A phenylalanine, flanked by a proline and a lysine, sits in a helix of our target, the bacterial nitrogen regulatory protein P-II. What should a two-helix minibinder of 86 residues offer such a surface?

The target: MKKIEAIIKPFKLDDVREALGELGVNGMTVTEVKGFGRQKGHTELYRGAEYMVDFLPKVKVEVVVADEQVDACVESILEVAKTGKIGDGKIFVSDVAKAIRIRTGEVDDEAL

The starting binder: GIAELERATREAGRRLRYLVAYYREGEEVYRERIRRAREAGDREAEARHRANMRHDARMIIKVIREQRRFYEALRRELAEERRRAQ

A model of the two together, with the target as the first chain:
């Protein structure tokens, strides 16, 4: 089992949800996230003209899939979320040691 | 120095243009989804897309306004420094 975390532009969420749905992946968690930082050059130049490098609103989509589905899911997310511009986001894939469906106690692939 | 101020001003301007383009891209996507939902008679989807568009706009417009203020402040300081150097 793998967890796929896709950090994408908010307006791409519907496209990603639809693409994963076509692969039979319907269970997902969506979190609104923000990245922020400070523009290094302007901070060094002006103490009185300060601003934080403001975040861009993003969404994080999390799904857990069988190992066999990972590549297809990643490819589908890339296809619909990519614009070629800065800020398209990132995909992280990690191992899931255990999954448990709370209602039934089903474990691992049966819990998906 | 003036050279660093010029660089910072250019970088702030590029970031402002990027943020505006980001906003416009999202707006275009939502307007198309709204149009499709309306043509399909899907009132719930149309309302959802309008709400999502407003939500995203509030967040990004705040960022754009802050970046514009910063950019304009740098432009003013650069103009003053150039006058002092004459």
């Amino acid at each position: 089992m793998k967890k796929i975390e896709a950090i994408i532009k908010p307006f791409k969420l519907d496209d990603v949800r639809e693409a994963l749905g076509e692969l039979g992946v319907n269970g997902m968690t969506v979190t609104e996230v923000k990245g922020f930082g400070r523009q290094k050059g302007h901070t060094e130049l002006y103490r009185g003209a300060e601003y934080m490098v403001d975040f861009l609103p993003k969404v994080k989509v999390e799904v857990v899939v069988a190992d066999e589905q990972v590549d297809a899911c990643v490819e589908s997310i890339l296809e619909v979320a990519k614009t070629g511009k800065i800020g398209d986001g990132k995909i992280f894939v990690s191992d899931v040691a255990k999954a448990i469906r709370i209602r039934t106690g089903e474990v691992d692939d049966e819990a998906l | 120095g003036i050279a660093e101020l010029e660089r910072a001003t250019r970088e702030a301007g590029r970031r402002l243009r990027y943020l505006v383009a980001y906003y416009r891209e999202g707006e275009e996507v939502y307007r198309e989804r709204i149009r499709r939902a309306r043509e399909a008679g899907d009132r719930e989807a149309e309302a959802r897309h309008r709400a999502n568009m407003r939500h995203d706009a509030r967040m990004i417009i705040k960022v754009i306004r802050e970046q514009r203020r910063f950019y304009e402040a740098l432009r003013r300081e650069l103009a003053e420094e150039r006058r002092r150097a004459q």

Every structure here is modelled, and every verdict on binding is computed, not measured. Each round alters the running best, and only improvements carry forward.

Round 1 makes V29D and R33K in the binder's first helix and V63A in its second. The starting design has no reliable placement, so its contacts are unknown. Up, down, or flat: where does predicted binding go?

Prediction: Up, and all three replacements stay. Binder Asp29 packs against target Phe11 and pairs with target Lys12, despite the like-charged target Asp15 nearby. Binder Lys33 pairs with that aspartate and hydrogen-bonds to the phenylalanine's backbone, while binder Ala63 makes no lasting contact. Charge matching may help, but no replacement is isolated.

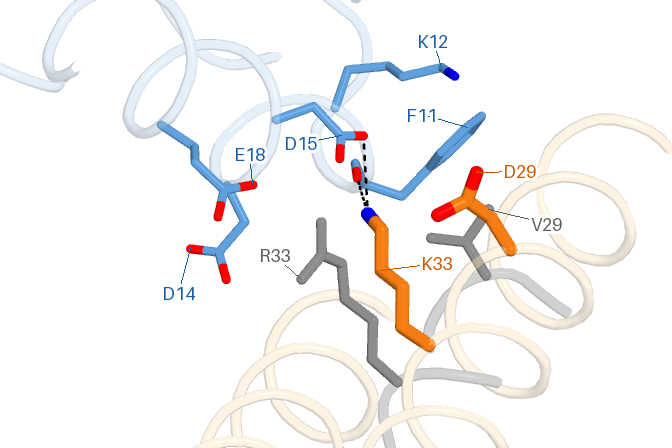
R33K and V29D near target Phe11, Lys12 and Asp15, with old side chains gray, new ones orange and target residues blue. These views use one predicted model apiece and draw its polar contacts as dashes; the text follows the consensus of the predictions, so the two can differ.

Round 2 tries M59L in the second helix, where methionine rests against target Glu32 and Pro57. True or false: predicted binding falls below the running best.

Prediction: False; it is about equal. Leucine only grazes both residues, suggesting that methionine's packing is dispensable.

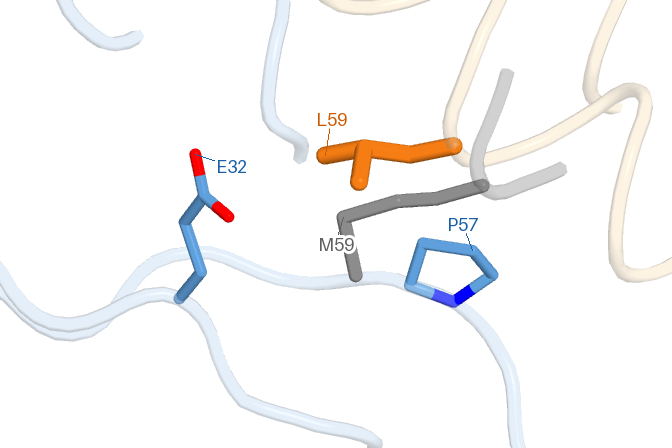
M59L beside target Glu32 and Pro57.

Round 3 brings E25I to the first helix. The glutamate forms a salt bridge with target Lys9, lies against target Phe11 and Thr83, and hydrogen-bonds to the latter. Does modelled binding drop?

Prediction: Yes, it drops. The binder no longer settles reliably, plausibly because isoleucine supplies neither charge nor side-chain hydrogen bonds.

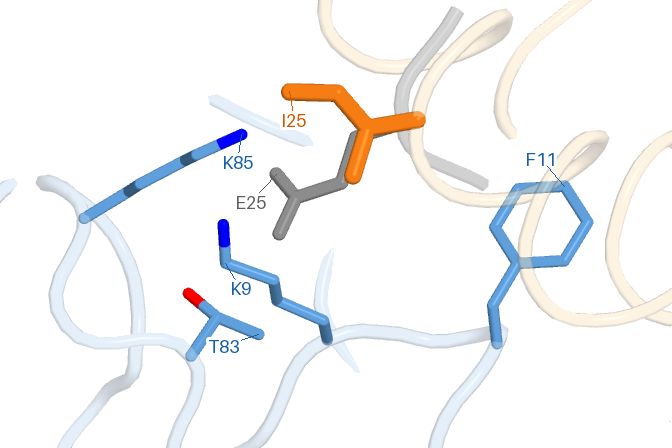
E25I among target Lys9, Phe11 and Thr83.

Round 4 makes Y18K, replacing a first-helix tyrosine that touches target Leu56 and Ile86 and bonds to the latter's backbone. Does this raise, lower, or preserve predicted binding?

Prediction: Preserves it. Lysine still meets target Leu56 and pairs with target Asp54, perhaps offsetting contacts lost here and elsewhere.

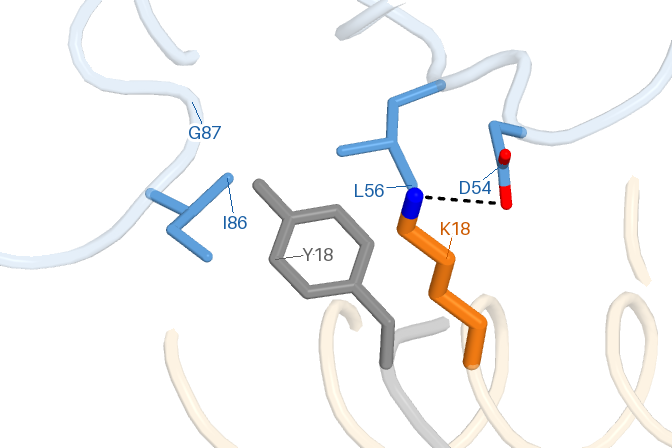
Y18K near target Asp54, Leu56 and Ile86.

Round 5 tries Q67V, where a second-helix glutamine leans on target Val53. Does expected binding improve or worsen?

Prediction: It improves, and valine stays. It meets the same target residue, and a nonpolar side chain probably suits that greasy neighbour better than an amide does.

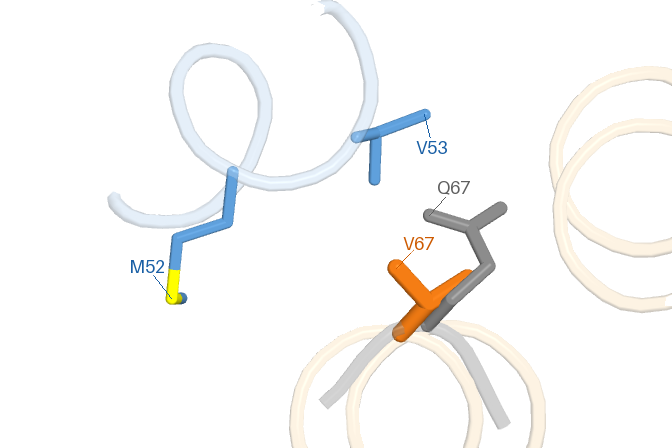
Q67V beside target Met52 and Val53.

Round 6 combines E11Q, R15Y and Y22L in the first helix. The glutamate touches target His42, and the arginine hydrogen-bonds to target Gln39 and the backbone of target Val53 and Asp54. The tyrosine covers target Lys9 and Pro10 and bonds to target Pro57's backbone. Is predicted binding up, down, or flat?

Prediction: Down. Glutamine only brushes target His42, the new tyrosine spreads around target Phe55, and leucine meets target Lys9 and Phe11 without the backbone bond. Lost hydrogen bonds may matter, though blame cannot be divided.

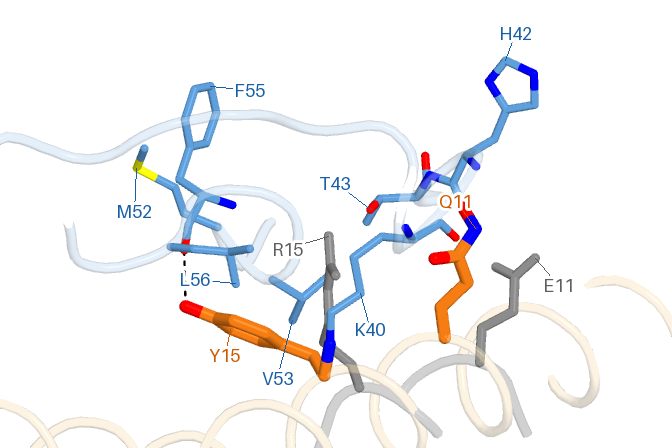
R15Y and E11Q near target His42, Val53 and Phe55.

Round 7 changes the same arginine and tyrosine with R15N and Y22F, and adds M59R where methionine touches target Pro10 and Pro57. True or false: modelled binding weakens.

Prediction: False; it holds. Asparagine bonds to target Asp54, phenylalanine keeps a ring against target Lys9 and Pro10, and the new arginine pairs with target Glu32. Gains and losses may cancel.

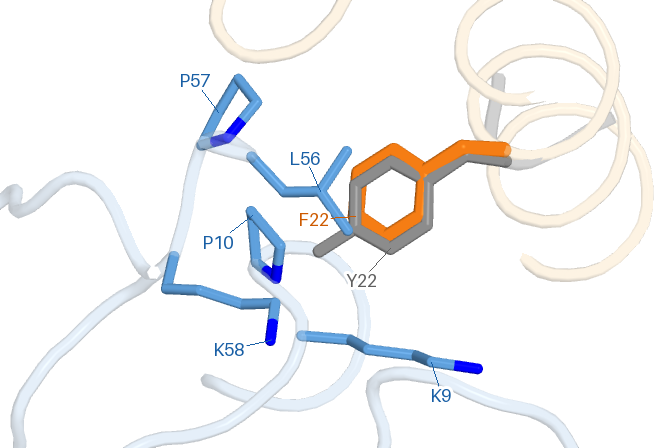
Y22F among target Lys9, Pro10, Leu56 and Lys58.

Round 8 makes R15H alone, replacing the arginine bonded to target Gln39, Val53 and Asp54. Does predicted binding drop?

Prediction: No, it climbs, and histidine joins the running best. It bonds to the backbone of target Val53 and Phe55 and reaches target Leu56, while binder Arg48 pairs with target Glu18. A compact polar ring may fit this stretch better.

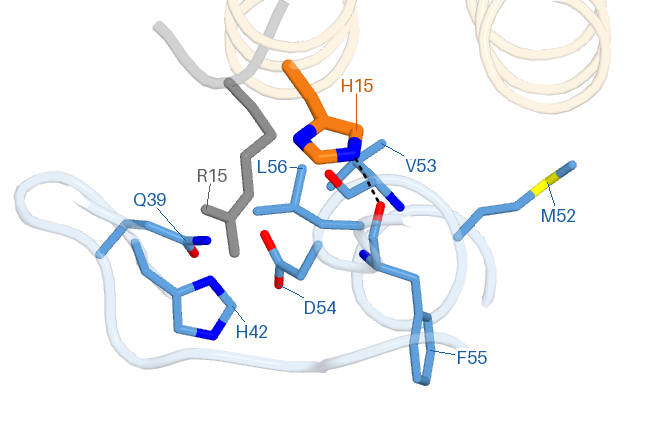
R15H near target Gln39, Val53, Asp54 and Phe55.

Round 9 tries G26V, where a first-helix glycine just brushes target Phe11. Does this raise, lower, or preserve computed binding?

Prediction: Lowers it sharply. No dependable placement remains, so the absence of a side chain probably leaves room for the target's ring.

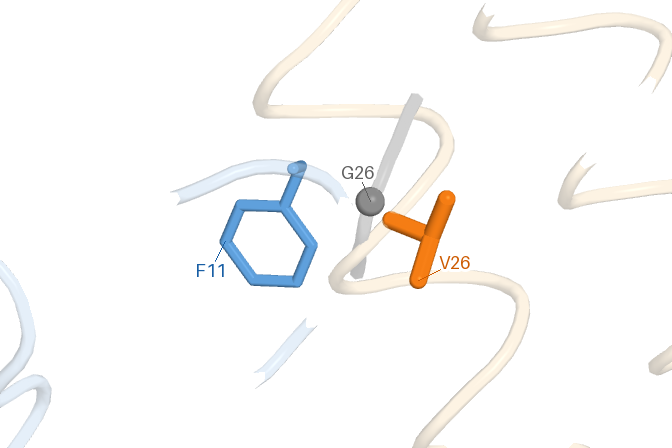
G26V beside target Phe11.

Round 10 makes E77A, replacing a second-helix glutamate that scarcely reaches target Tyr46. Can you tell whether predicted binding improves or worsens?

Prediction: Neither; it looks neutral. Alanine has no consistent partner, and despite some shifts elsewhere, the position seems peripheral.

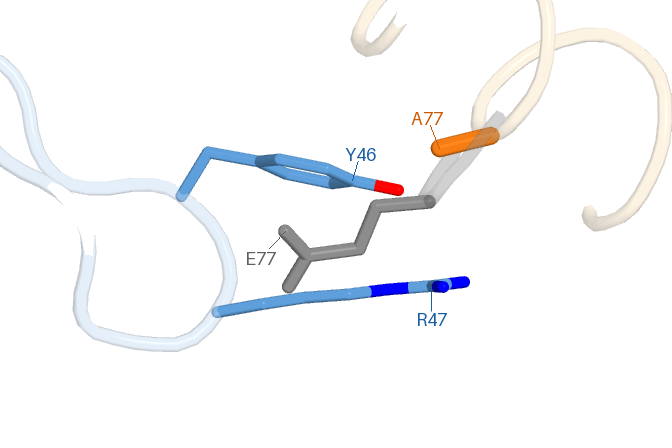
E77A near target Tyr46 and Arg47.

Round 11 brings Y30N to the first helix, where tyrosine rests on target Phe11. Up, down, or flat for modelled binding?

Prediction: Up, and asparagine is kept. It hardly meets that ring, which binder Asp56 now contacts, and binder Arg48 loses its pairing with target Glu18. Less bulk may let the ring settle, but the contacts offer no clear explanation.

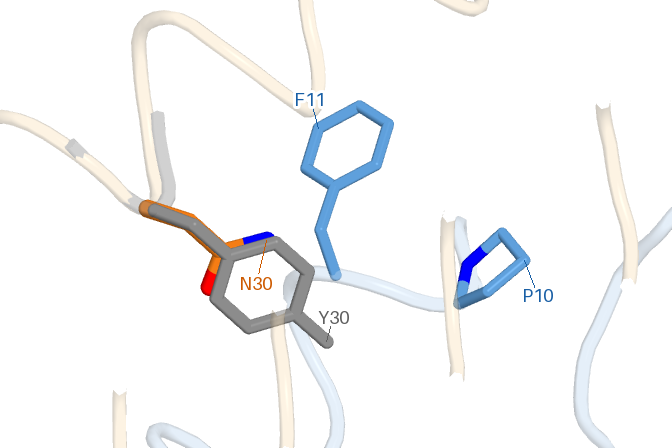
Y30N beside target Pro10 and Phe11.

Round 12 tries E25N, replacing the glutamate that pairs with target Lys9 and touches target Phe11. True or false: this variant is expected to bind less well.

Prediction: True, far less well. Asparagine merely skims target Lys85. With both a nonpolar and a neutral polar substitute faring worse, glutamate's charge and reach appear important.

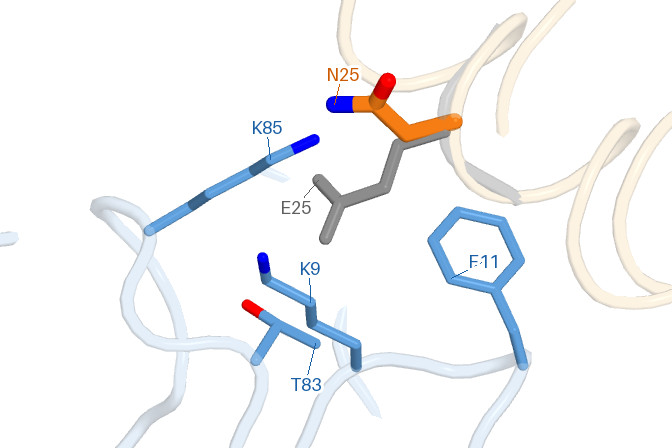
E25N among target Lys9, Phe11 and Lys85.

Round 13 combines Y18K and M59L. The tyrosine contacts target Leu56 and Ile86; the methionine, target Pro10, Glu32 and Pro57. Judge the pair: does predicted binding drop?

Prediction: No, it climbs, and both carry forward. Lysine pairs with target Asp54 and touches target Leu56, while leucine sits against both prolines. Each was neutral alone, so either their combination or the intervening replacements may account for the gain.

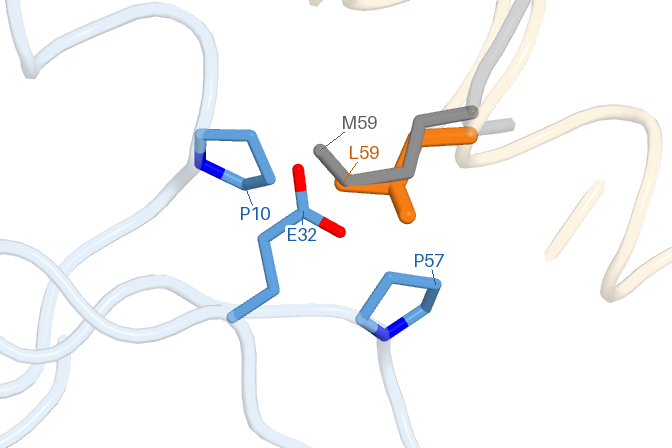
M59L near target Pro10, Glu32 and Pro57.

Round 14 makes K18R, G26L and H55T. The lysine engages target Asp54 and Leu56, the glycine grazes target Phe11, and the second-helix histidine hydrogen-bonds to target Glu32. Is modelled binding raised, lowered, or preserved?

Prediction: Greatly lowered. Arginine retains only the salt bridge, threonine finds no steady partner, and leucine presses on target Phe11. Crowding there would echo G26V, though any of the three could contribute.

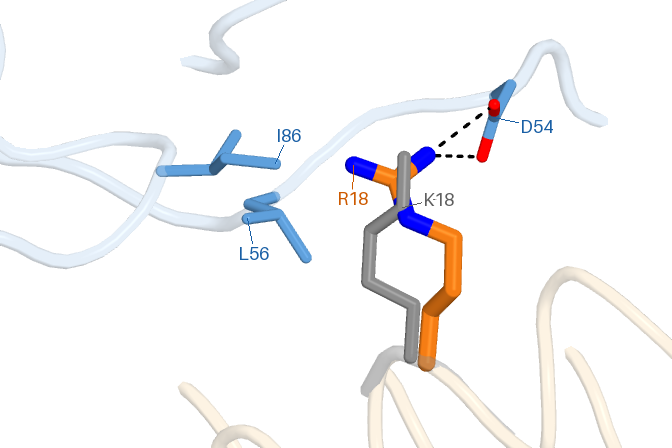
K18R near target Asp54, Leu56 and Ile86.

Round 15 tests Y22L alone. The tyrosine now spans target Lys9, Pro10, Phe11, Leu56 and Pro57, bonding to the backbone of the last. Does expected binding improve or worsen?

Prediction: It worsens. Leucine keeps only target Lys9 and Pro57. Since phenylalanine was tolerated alongside other replacements, the broad ring may matter more than its hydroxyl.

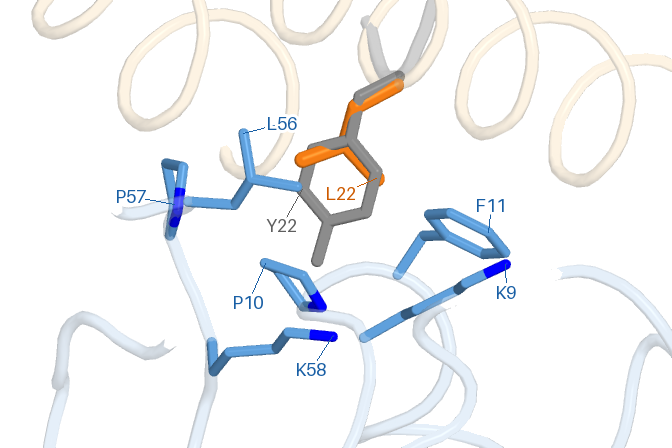
Y22L among target Lys9, Pro10, Phe11 and Pro57.

Round 16 makes K33R, where lysine pairs with target Asp15 and bonds to target Phe11's backbone. Does predicted binding go up, go down, or stay flat?

Prediction: Down. Arginine keeps the salt bridge but loses the backbone bond and brings its positive charge near target Lys12. Either could explain the decline.

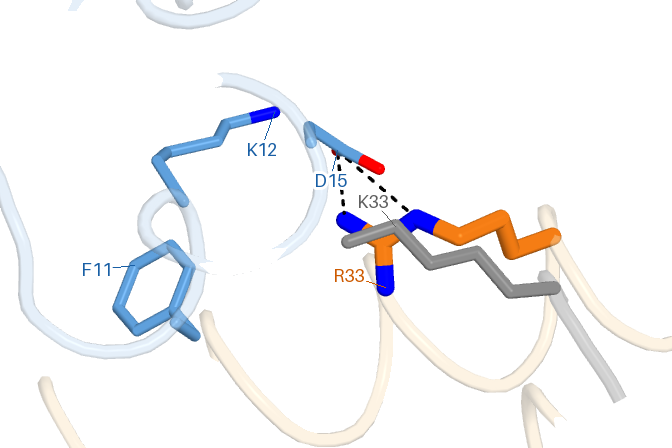
K33R near target Phe11, Lys12 and Asp15.

Round 17 combines E11M, H15W and R48Q. The glutamate grazes target Thr43, the histidine bonds to target Tyr51 and target Phe55's backbone, and the second-helix arginine pairs with target Asp14 near target Arg17. True or false: computed binding falls.

Prediction: True, and steeply. Methionine meets target His42 and Val53, tryptophan keeps the backbone bond but loses target Tyr51, and glutamine has no stable contact. The missing polar interactions are plausible causes, neither tested alone.

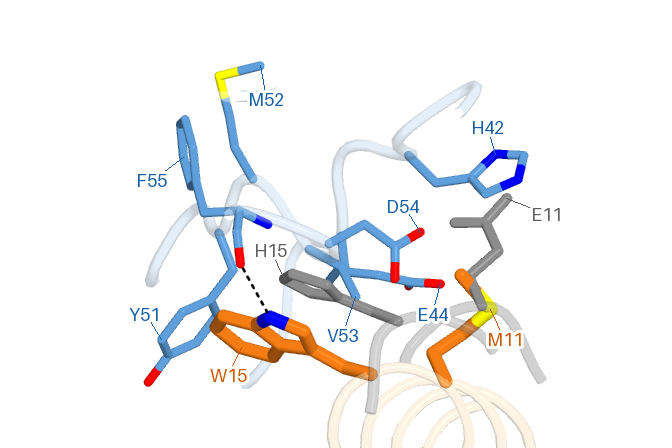
H15W and E11M near target His42, Tyr51, Val53 and Phe55.

Round 18 makes E25V, G26P and I60L. The glutamate pairs with target Lys9 and touches target Phe11 and Lys85. The glycine and the second-helix isoleucine both skim that phenylalanine, the latter also target Pro57. Does predicted binding drop?

Prediction: Yes, by a wide margin. The binder finds no convincing placement. Losing the salt bridge and putting proline within a helix are both likely liabilities, though their effects are entangled.

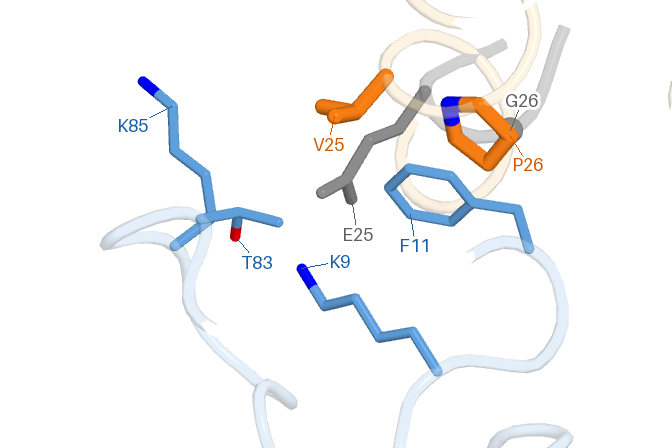
E25V and G26P near target Lys9, Phe11 and Lys85.

The best design overall comes from round 13 and carries R15H, Y18K, V29D, Y30N, R33K, M59L, V63A and Q67V. Its interface is confidently modelled, and it is predicted to bind far better than the start.

Its sequence: GIAELERATREAGRHLRKLVAYYREGEEDNREKIRRAREAGDREAEARHRANMRHDARLIIKAIREVRRFYEALRRELAEERRRAQ

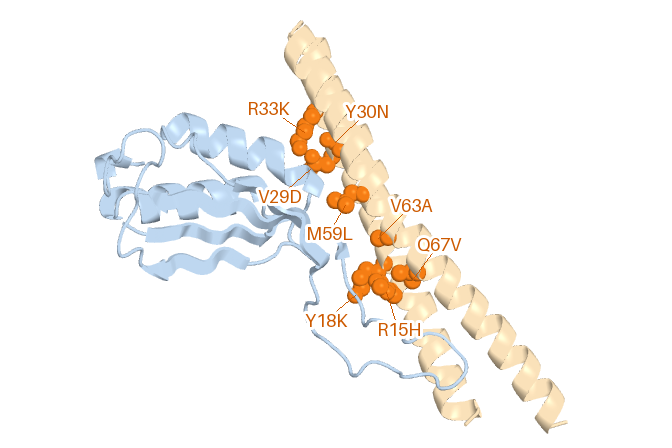
The whole final complex, with the target pale blue, the binder pale orange and side chains that differ from the start as orange spheres.

So what does this target want? Around target Phe11, the predictions favor space at binder Gly26, an aromatic ring at binder position 22, and asparagine over tyrosine at binder position 30. They favor matched charges nearby: binder Glu25, Asp29 and Lys33 facing target Lys9, Lys12 and Asp15, respectively.

Along the target loop holding Tyr51 and Phe55, they favor the binder's compact, hydrogen-bonding His15 and nonpolar Val67. Binder Lys18 against target Asp54 and binder Leu59 against the target prolines are favored as a pair. Binder Arg48 and His55 add polar contacts with target Asp14 and Glu32, though their individual worth is untested.

On the binder, the predictions argue against filling the space at position 26, removing the charge at 25, trading the ring at 22 for leucine, or assuming that arginine can stand in for lysine at 33.